A nanobody at the surface of the chaperone NapD

The target is NapD from Paracoccus pantotrophus: MREPDRTPIQRRDILTGKLKQDSGGESRFLHISSAIVTARPDRAADLARHFATLPGTEVHAVQGAKIVLVLEGASVGEIRQPHGAISVMEGVFSANLVFEQILPADEREALS

The starting binder is a 124-residue nanobody: EVQLVESGGRLVRTGGSLRLSCAASGFTISNYSMGWFRQAPGKEREVVAAILGHIDFTWHADFVKGRFTISRDNAKNTVYLQMNSLKPEDTAVYYCAAAKRRGSITRPESYAYWGQGTQVTVSS

Predicted starting complex, target first:
Amino acid sequence: MREPDRTPIQRRDILTGKLKQDSGGESRFLHISSAIVTARPDRAADLARHFATLPGTEVHAVQGAKIVLVLEGASVGEIRQPHGAISVMEGVFSANLVFEQILPADEREALS
Amino acid sequence: EVQLVESGGRLVRTGGSLRLSCAASGFTISNYSMGWFRQAPGKEREVVAAILGHIDFTWHADFVKGRFTISRDNAKNTVYLQMNSLKPEDTAVYYCAAAKRRGSITRPESYAYWGQGTQVTVSS
């Protein structure tokens, strides 16, 4: 395998809306953002466990006061809502979105 | 062709230091999470440290915290593991690995590309 970073869905497919029109009740696109949450160090493990139960939320890493999340949804709004909710939780000092990506609904490579 | 090549492993005395290098080719390391893993005889492969591609975040296992430091040089497309205060229990084959931004960086299953490993042996 020579080039593993190519996604099956190109930016042009998203801009034309073609895949959106073809979805039969589920989005063919997945919006993904990474977020860094800064929290009380003594609450970080518990908060990470809680975050992992939220829809569209995966814990990527935990160390010290930092929790790195992957947030996913069918739209940007589906990412912004849980991001806002996390930002105001007890023990959370901040939650910053740091990256955005759009992938095909087949997430096997992204979830591995 | 994606390739990760580890180097720097050797025999060293307890209390000594080593720096491992992982030269990457076929991809740009700043687009990936990079990890160091180790496997001692008779043990399962375990994560030692990881560095994220797009954000300033490093992770170190508790058993190496304060002794080992992961870093990278994007210009050389190379990841490093600085190993200080080495102990006999650090004896293992050390592997470099690359993952996309999904999955836990502490799980081997999140990593798609692996090097062949470099042997570190710490004598008493």

The site lies mostly on the strands of NapD. It offers nonpolar side chains (I36, A61, V68, V98, F99), the acidic E58 and E72, and backbone groups around H60, with the target's C-terminal tail nearby. At the start, the binder's CDR2 loop covers much of the nonpolar surface, while CDR3 meets the acids and pairs with the backbone.

Numbering runs sequentially along each chain, not by an antibody scheme, and residues belong to the binder unless assigned to the target. All structures here are computed, and each outcome is an assessment of the modelled interface, not a measurement. Every step edits the current lead, the best design so far, and is compared with it.

The first step changes F to Y at position 57 in CDR2. Predicted binding is far weaker. F57 rests against target A61, K66 and V68, whereas the tyrosine variant cannot be placed reliably on NapD. The only addition is a hydroxyl, which may be costly to bury in these largely nonpolar surroundings.

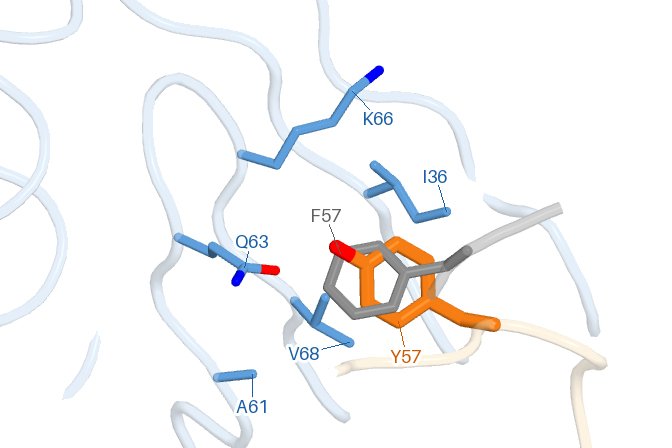
F to Y at position 57, with the old side chain in gray, the new one in orange, and target I36, A61, Q63, K66 and V68 in blue. In every panel, a dashed line is a polar contact in that particular model; the text counts only contacts that most of the models share.

Next come G to A at position 53 and H to R at position 54 in CDR2, with S to P at position 104 in CDR3. Predicted binding is about the same, so the edits are not kept. R54 reaches target F99, A53 finds no steady partner, and P104, like the serine, only grazes target V59 and H60. The binder shifts, gaining a backbone bond from K100 to target S112 but losing one from G103 to target E58, a trade that may cancel out.

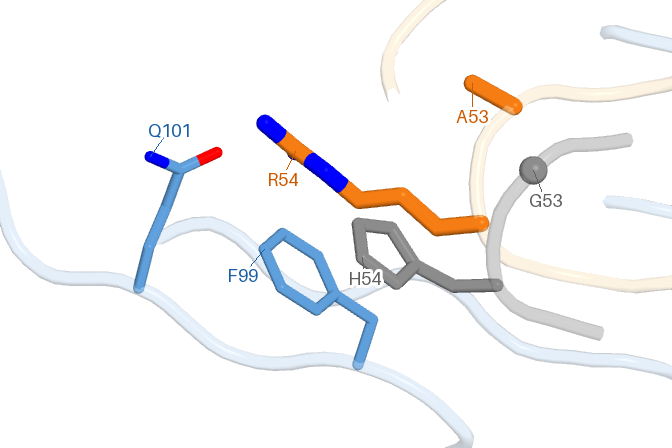
H to R at position 54 and G to A at position 53, with target F99 and Q101.

Within CDR3, a step combines K to A at position 100, R to L at position 102 and E to S at position 109. It comes out far behind in the prediction, with no dependable binding geometry. In the current lead, K100 forms a salt bridge with target E109, and R102 bridges target E58 and E72; the binder's own E109 has no steady contact. Losing these charge pairs is a plausible cause, though the edits are not separated.

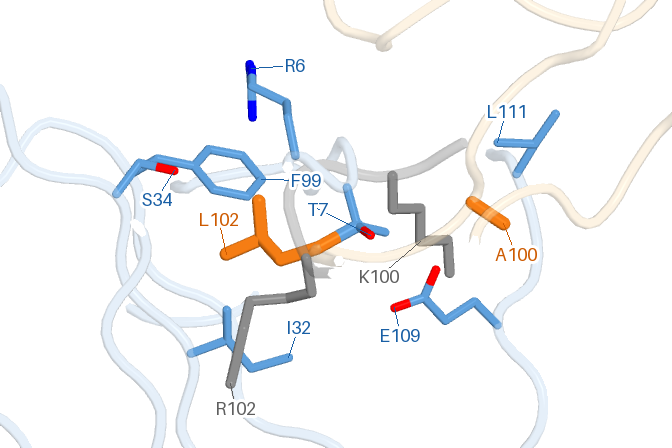
R to L at position 102 and K to A at position 100, the old binder overlaid on the new pose, with target I32, S34, F99, E109 and L111.

The following step changes L to I at position 52, H to F at position 54 and E to G at position 109. The predicted effect is neutral, and the current lead stands. I52 keeps leucine's contacts with target H60 and V68, F54 settles against target S34 and F99, and G109 stays out of contact. The added packing may be offset elsewhere, as W59 loses its hydrogen bond to target V62 and R102 its bridge to target E58.

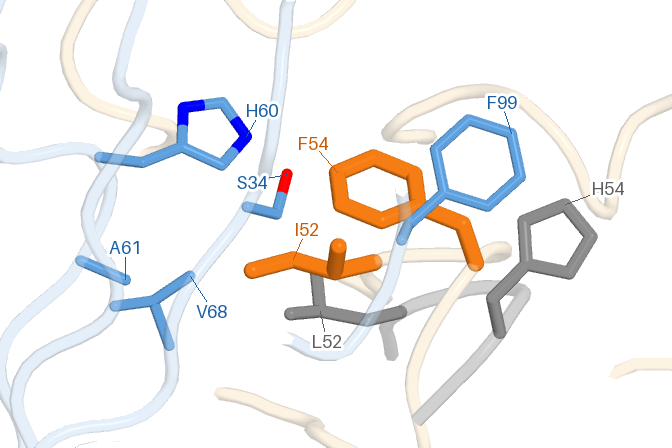
L to I at position 52 and H to F at position 54, with target S34, H60, V68 and F99.

Combining K to R at position 100, S to N at position 104 and T to D at position 106 leaves predicted binding essentially unchanged, and none is retained. In a shifted pose, R100 exchanges the lysine's salt bridge for packing against target L111 and S112 and hydrogen bonds to the latter's backbone. N104 and D106 make little or no contact. One grip on the tail seems to substitute for another.

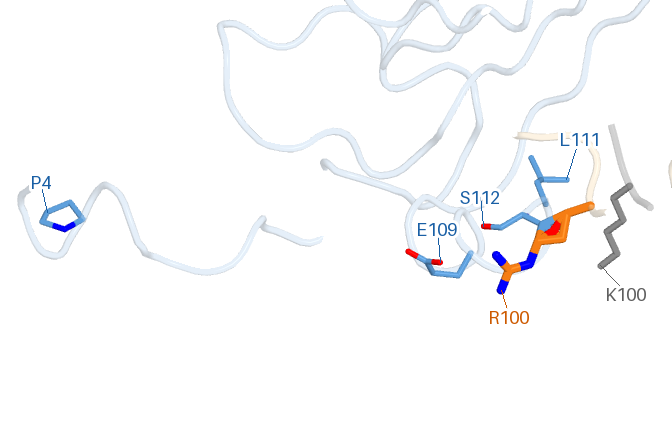
K to R at position 100, with target P4, E109, L111 and S112.

A single edit, R to M at position 102, is predicted to diminish binding. Methionine is long and flexible but has no charge to offer target E58 and E72, and the variant's placement becomes uncertain. This isolates position 102 and suggests that its salt bridges help anchor CDR3.

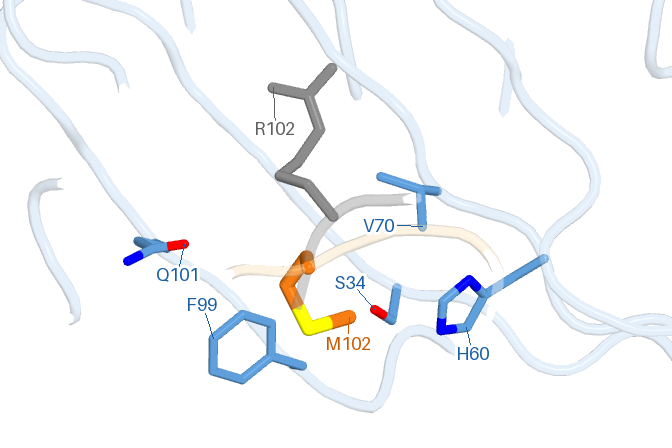
R to M at position 102, the old binder overlaid on the new pose, with target S34, H60, V70 and F99.

Another CDR3 step brings together A to K at position 99, K to R at position 100 and S to P at position 104. Predicted binding is stronger, and this becomes the current lead. The pose shifts, and where alanine had no steady contact, K99 hydrogen-bonds to target H60 and pairs its backbone with that of target S112. R100 only brushes the tail, P104 remains at the margin, and G103 loses its bond to target H60. The lysine's reach or proline's stiffening of the loop could help, but no edit can be credited alone.

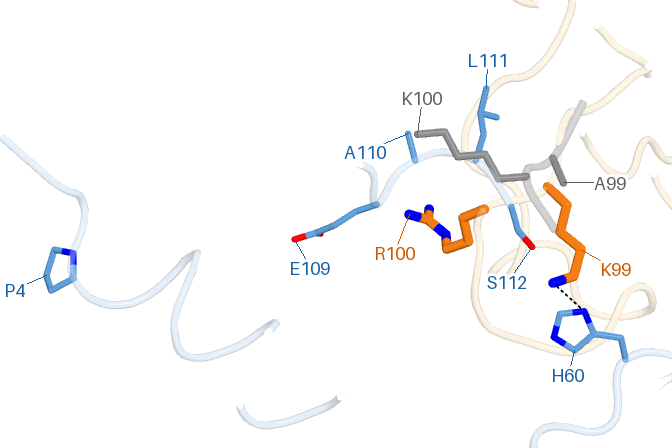
K to R at position 100 and A to K at position 99, with target H60 and E109 through S112.

With F to S at position 57, the predicted effect is strongly negative. The ring that lay against target A61, K66 and V68 is gone, and no convincing pose remains. Serine is much smaller than phenylalanine and tyrosine slightly larger, but both add a hydroxyl, so this spot appears to prefer a bulky, wholly nonpolar group.

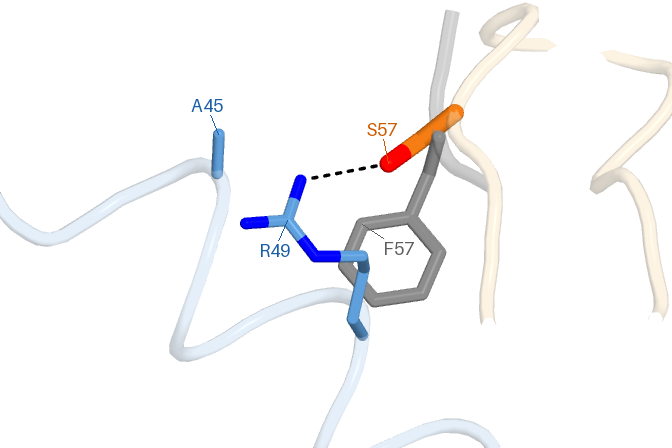
F to S at position 57, the old binder overlaid on the new pose, with target A45 and R49.

The next variant carries R to N at position 102, P to H at position 104 and Y to M at position 113, all in CDR3. It comes out behind in the prediction. The binder moves, and N102 hydrogen-bonds to target T16 in place of the bridges to target E58 and E72. H104 lies against target V59, H60 and A61, while M113 loses tyrosine's contact with target L111. The new contacts apparently do not repay the losses.

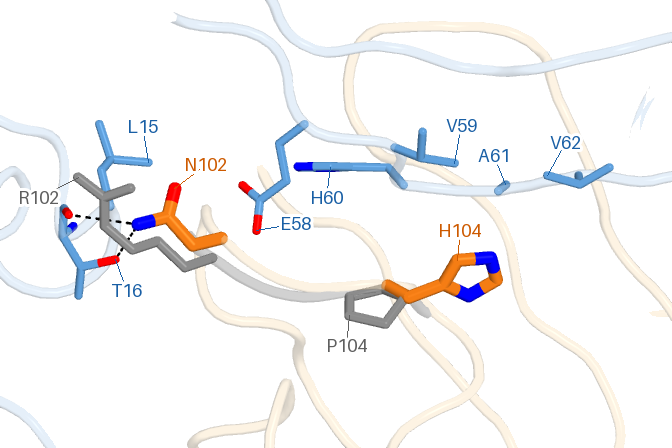
R to N at position 102 and P to H at position 104, the old binder overlaid on the new pose, with target T16 and E58 through V62.

F to L at position 27 in CDR1 is then joined by H to T at position 54 and R to K at position 102. The prediction is about level, leaving the current lead in place. The pose shifts, L27 gives up the phenylalanine's contact with target L111, and T54 touches target R11 as well as F99. K102 still bridges target E58 and E72, suggesting that a positive charge on a long side chain matters more here than arginine's particular shape.

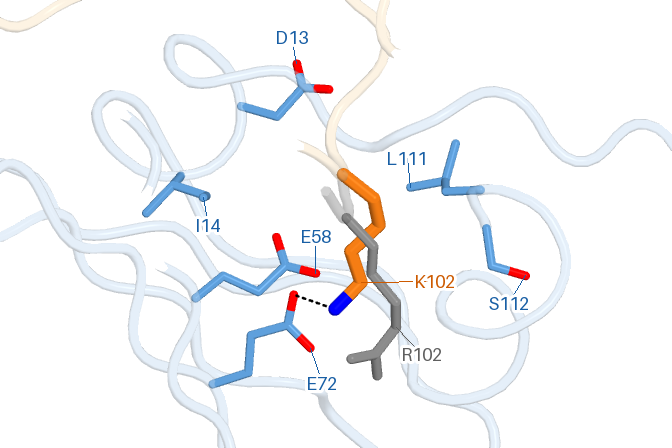
R to K at position 102, with target D13, I14, E58 and E72.

After H to F at position 54, R to K at position 100 and R to L at position 102, predicted binding is much weaker. No trustworthy pose shows what replaces H54's contact with target F99 or R102's salt bridges. F54 and K100 have already appeared together without evident harm, so suspicion falls on the uncharged leucine.

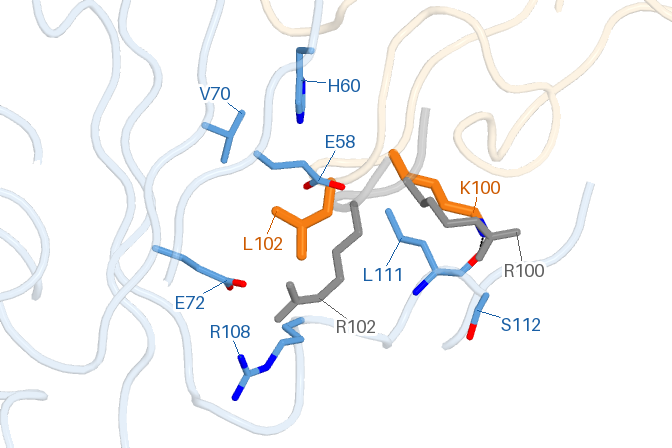
R to L at position 102 and R to K at position 100, with target E58, H60, E72 and L111.

On its own, R to A at position 100 has a negative predicted effect. Arginine merely skims target residues 109 to 112, and alanine still skims the last two, so direct contacts explain little. Elsewhere, V2, G26 and F27 pick up contacts with target P4 and D5, while W59 loses its bond to the backbone of target V62. A long basic residue at 100 may help indirectly.

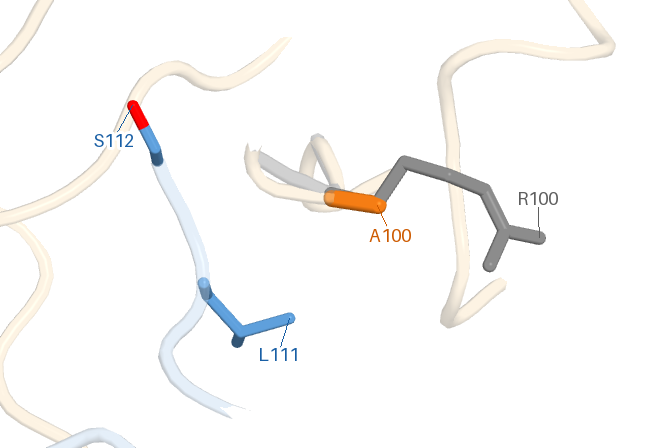
R to A at position 100, the old binder overlaid on the new pose, with target L111 and S112.

A step with G to A at position 53, H to R at position 54 and I to V at position 105 is predicted to boost binding, and all three edits pass into the current lead. The contacts do not reveal why. A53 has no steady partner, R54 lies on target F99 as H54 does by this stage, and V105 in CDR3 preserves both the backbone bond to target H60 and the packing against target H60 and A61. The same CDR2 pair belonged to a neutral step earlier, but the different background prevents crediting valine alone.

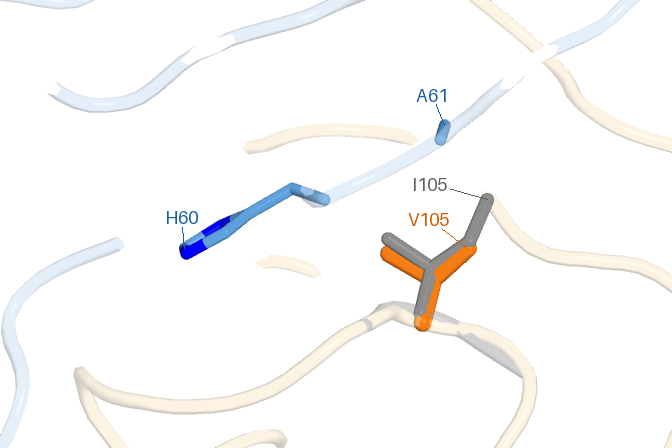
I to V at position 105, with target H60 and A61.

Changing N to Y at position 31 and Y to M at position 32 in CDR1, along with G to K at position 103 in CDR3, puts the design far behind in the prediction. Its position on NapD is unresolved. Beforehand, N31 has no steady contact, Y32 leans on target L111, and the G103 backbone hydrogen-bonds to target E58. A side chain at 103 might crowd that close approach, although the CDR1 edits could equally be responsible.

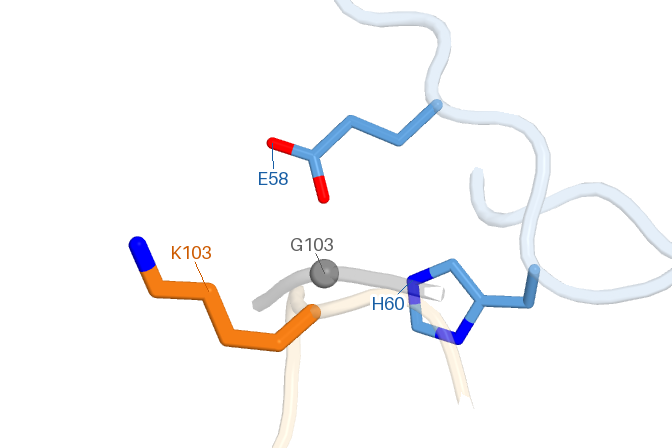
G to K at position 103, with target E58 and H60.

The edit I to V at position 29 in CDR1 makes no appreciable difference to predicted binding and is not carried forward. Neither side chain steadily touches NapD, which may be why removing a carbon is tolerated. Y32, R100 and R101 gain contacts with target S112 without evident benefit.

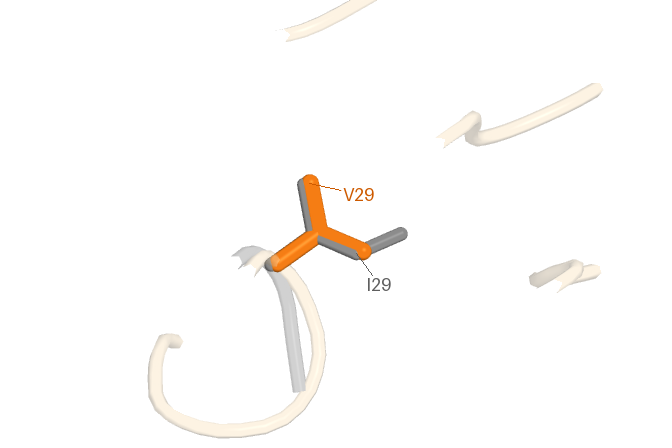
I to V at position 29, with no target residue close enough to draw.

Together, K to Y at position 99, R to A at position 100 and R to L at position 102 are predicted to diminish binding sharply, leaving no reliable pose. By now K99 and R100 touch NapD only lightly, but R102 still bridges target E58 and E72. The result fits a need for positive charge facing those acids, without apportioning the loss among the edits.

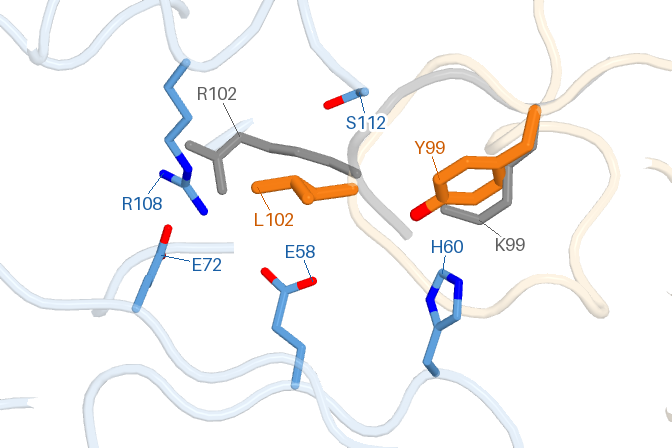
R to L at position 102 and K to Y at position 99, the old binder overlaid on the new pose, with target E58, H60 and E72.

With S to T at position 110 in CDR3, the design comes out ahead in the prediction and becomes the current lead. Neither residue makes steady contact with NapD, so the contacts offer no explanation. Threonine's branched side chain might influence the loop's shape, but that is conjecture.

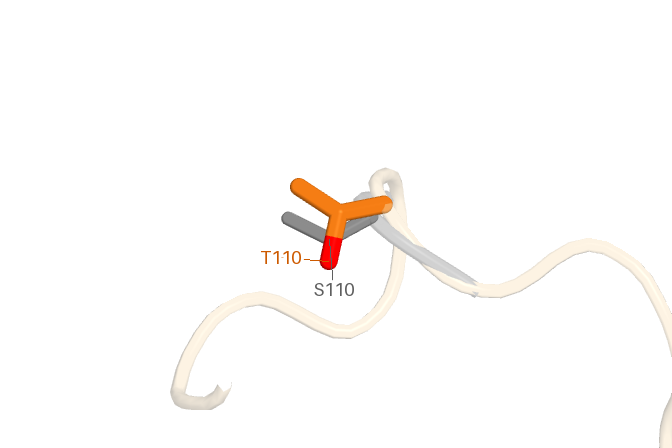
S to T at position 110, the old binder overlaid on the new pose, with no target residue close enough to draw.

This is the best design overall: EVQLVESGGRLVRTGGSLRLSCAASGFTISNYSMGWFRQAPGKEREVVAAILARIDFTWHADFVKGRFTISRDNAKNTVYLQMNSLKPEDTAVYYCAAKRRRGPVTRPETYAYWGQGTQVTVSS

It carries A53, R54, K99, R100, P104, V105 and T110. Its predicted binding is far stronger than that of the starting nanobody, although confidence in the modelled interface is only moderate.

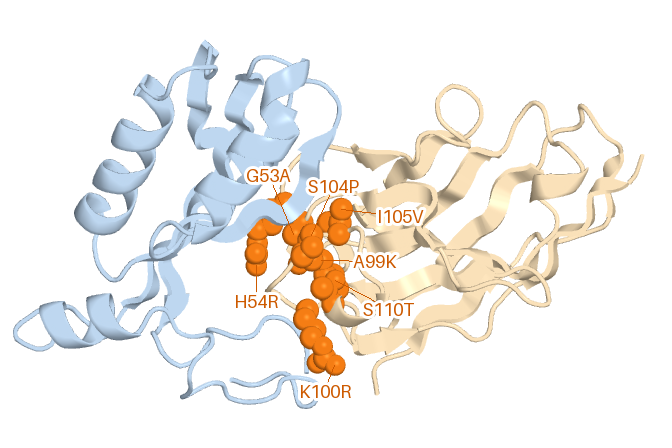
The final complex, with NapD in pale blue, the binder in pale orange and side chains that differ from the start as orange spheres.

Against NapD, the predictions favor a long, positively charged side chain at position 102, facing target E58 and E72. Arginine serves, and lysine appears acceptable. In the final model R102 also reaches target D13, and R101 joins it at target E72. The predictions also favor phenylalanine at 57 against target K66 and V68, with L52 and I55 extending the nonpolar contact. Hydrogen bonds from W59, G103 and V105 tie the binder to target V62, E58 and H60 respectively, while Y32 and Y113 meet target L111 in the tail.

Position 54 seems to accept varied side chains beside target F99. Arginine is preferred to alanine at 100, and threonine to serine at 110, despite little or no direct contact, whereas the other retained edits are supported only as groups. The predictions argue against hydroxyl-bearing replacements at 57 and uncharged residues at 102, and they counsel caution about altering N31, Y32 and G103 together.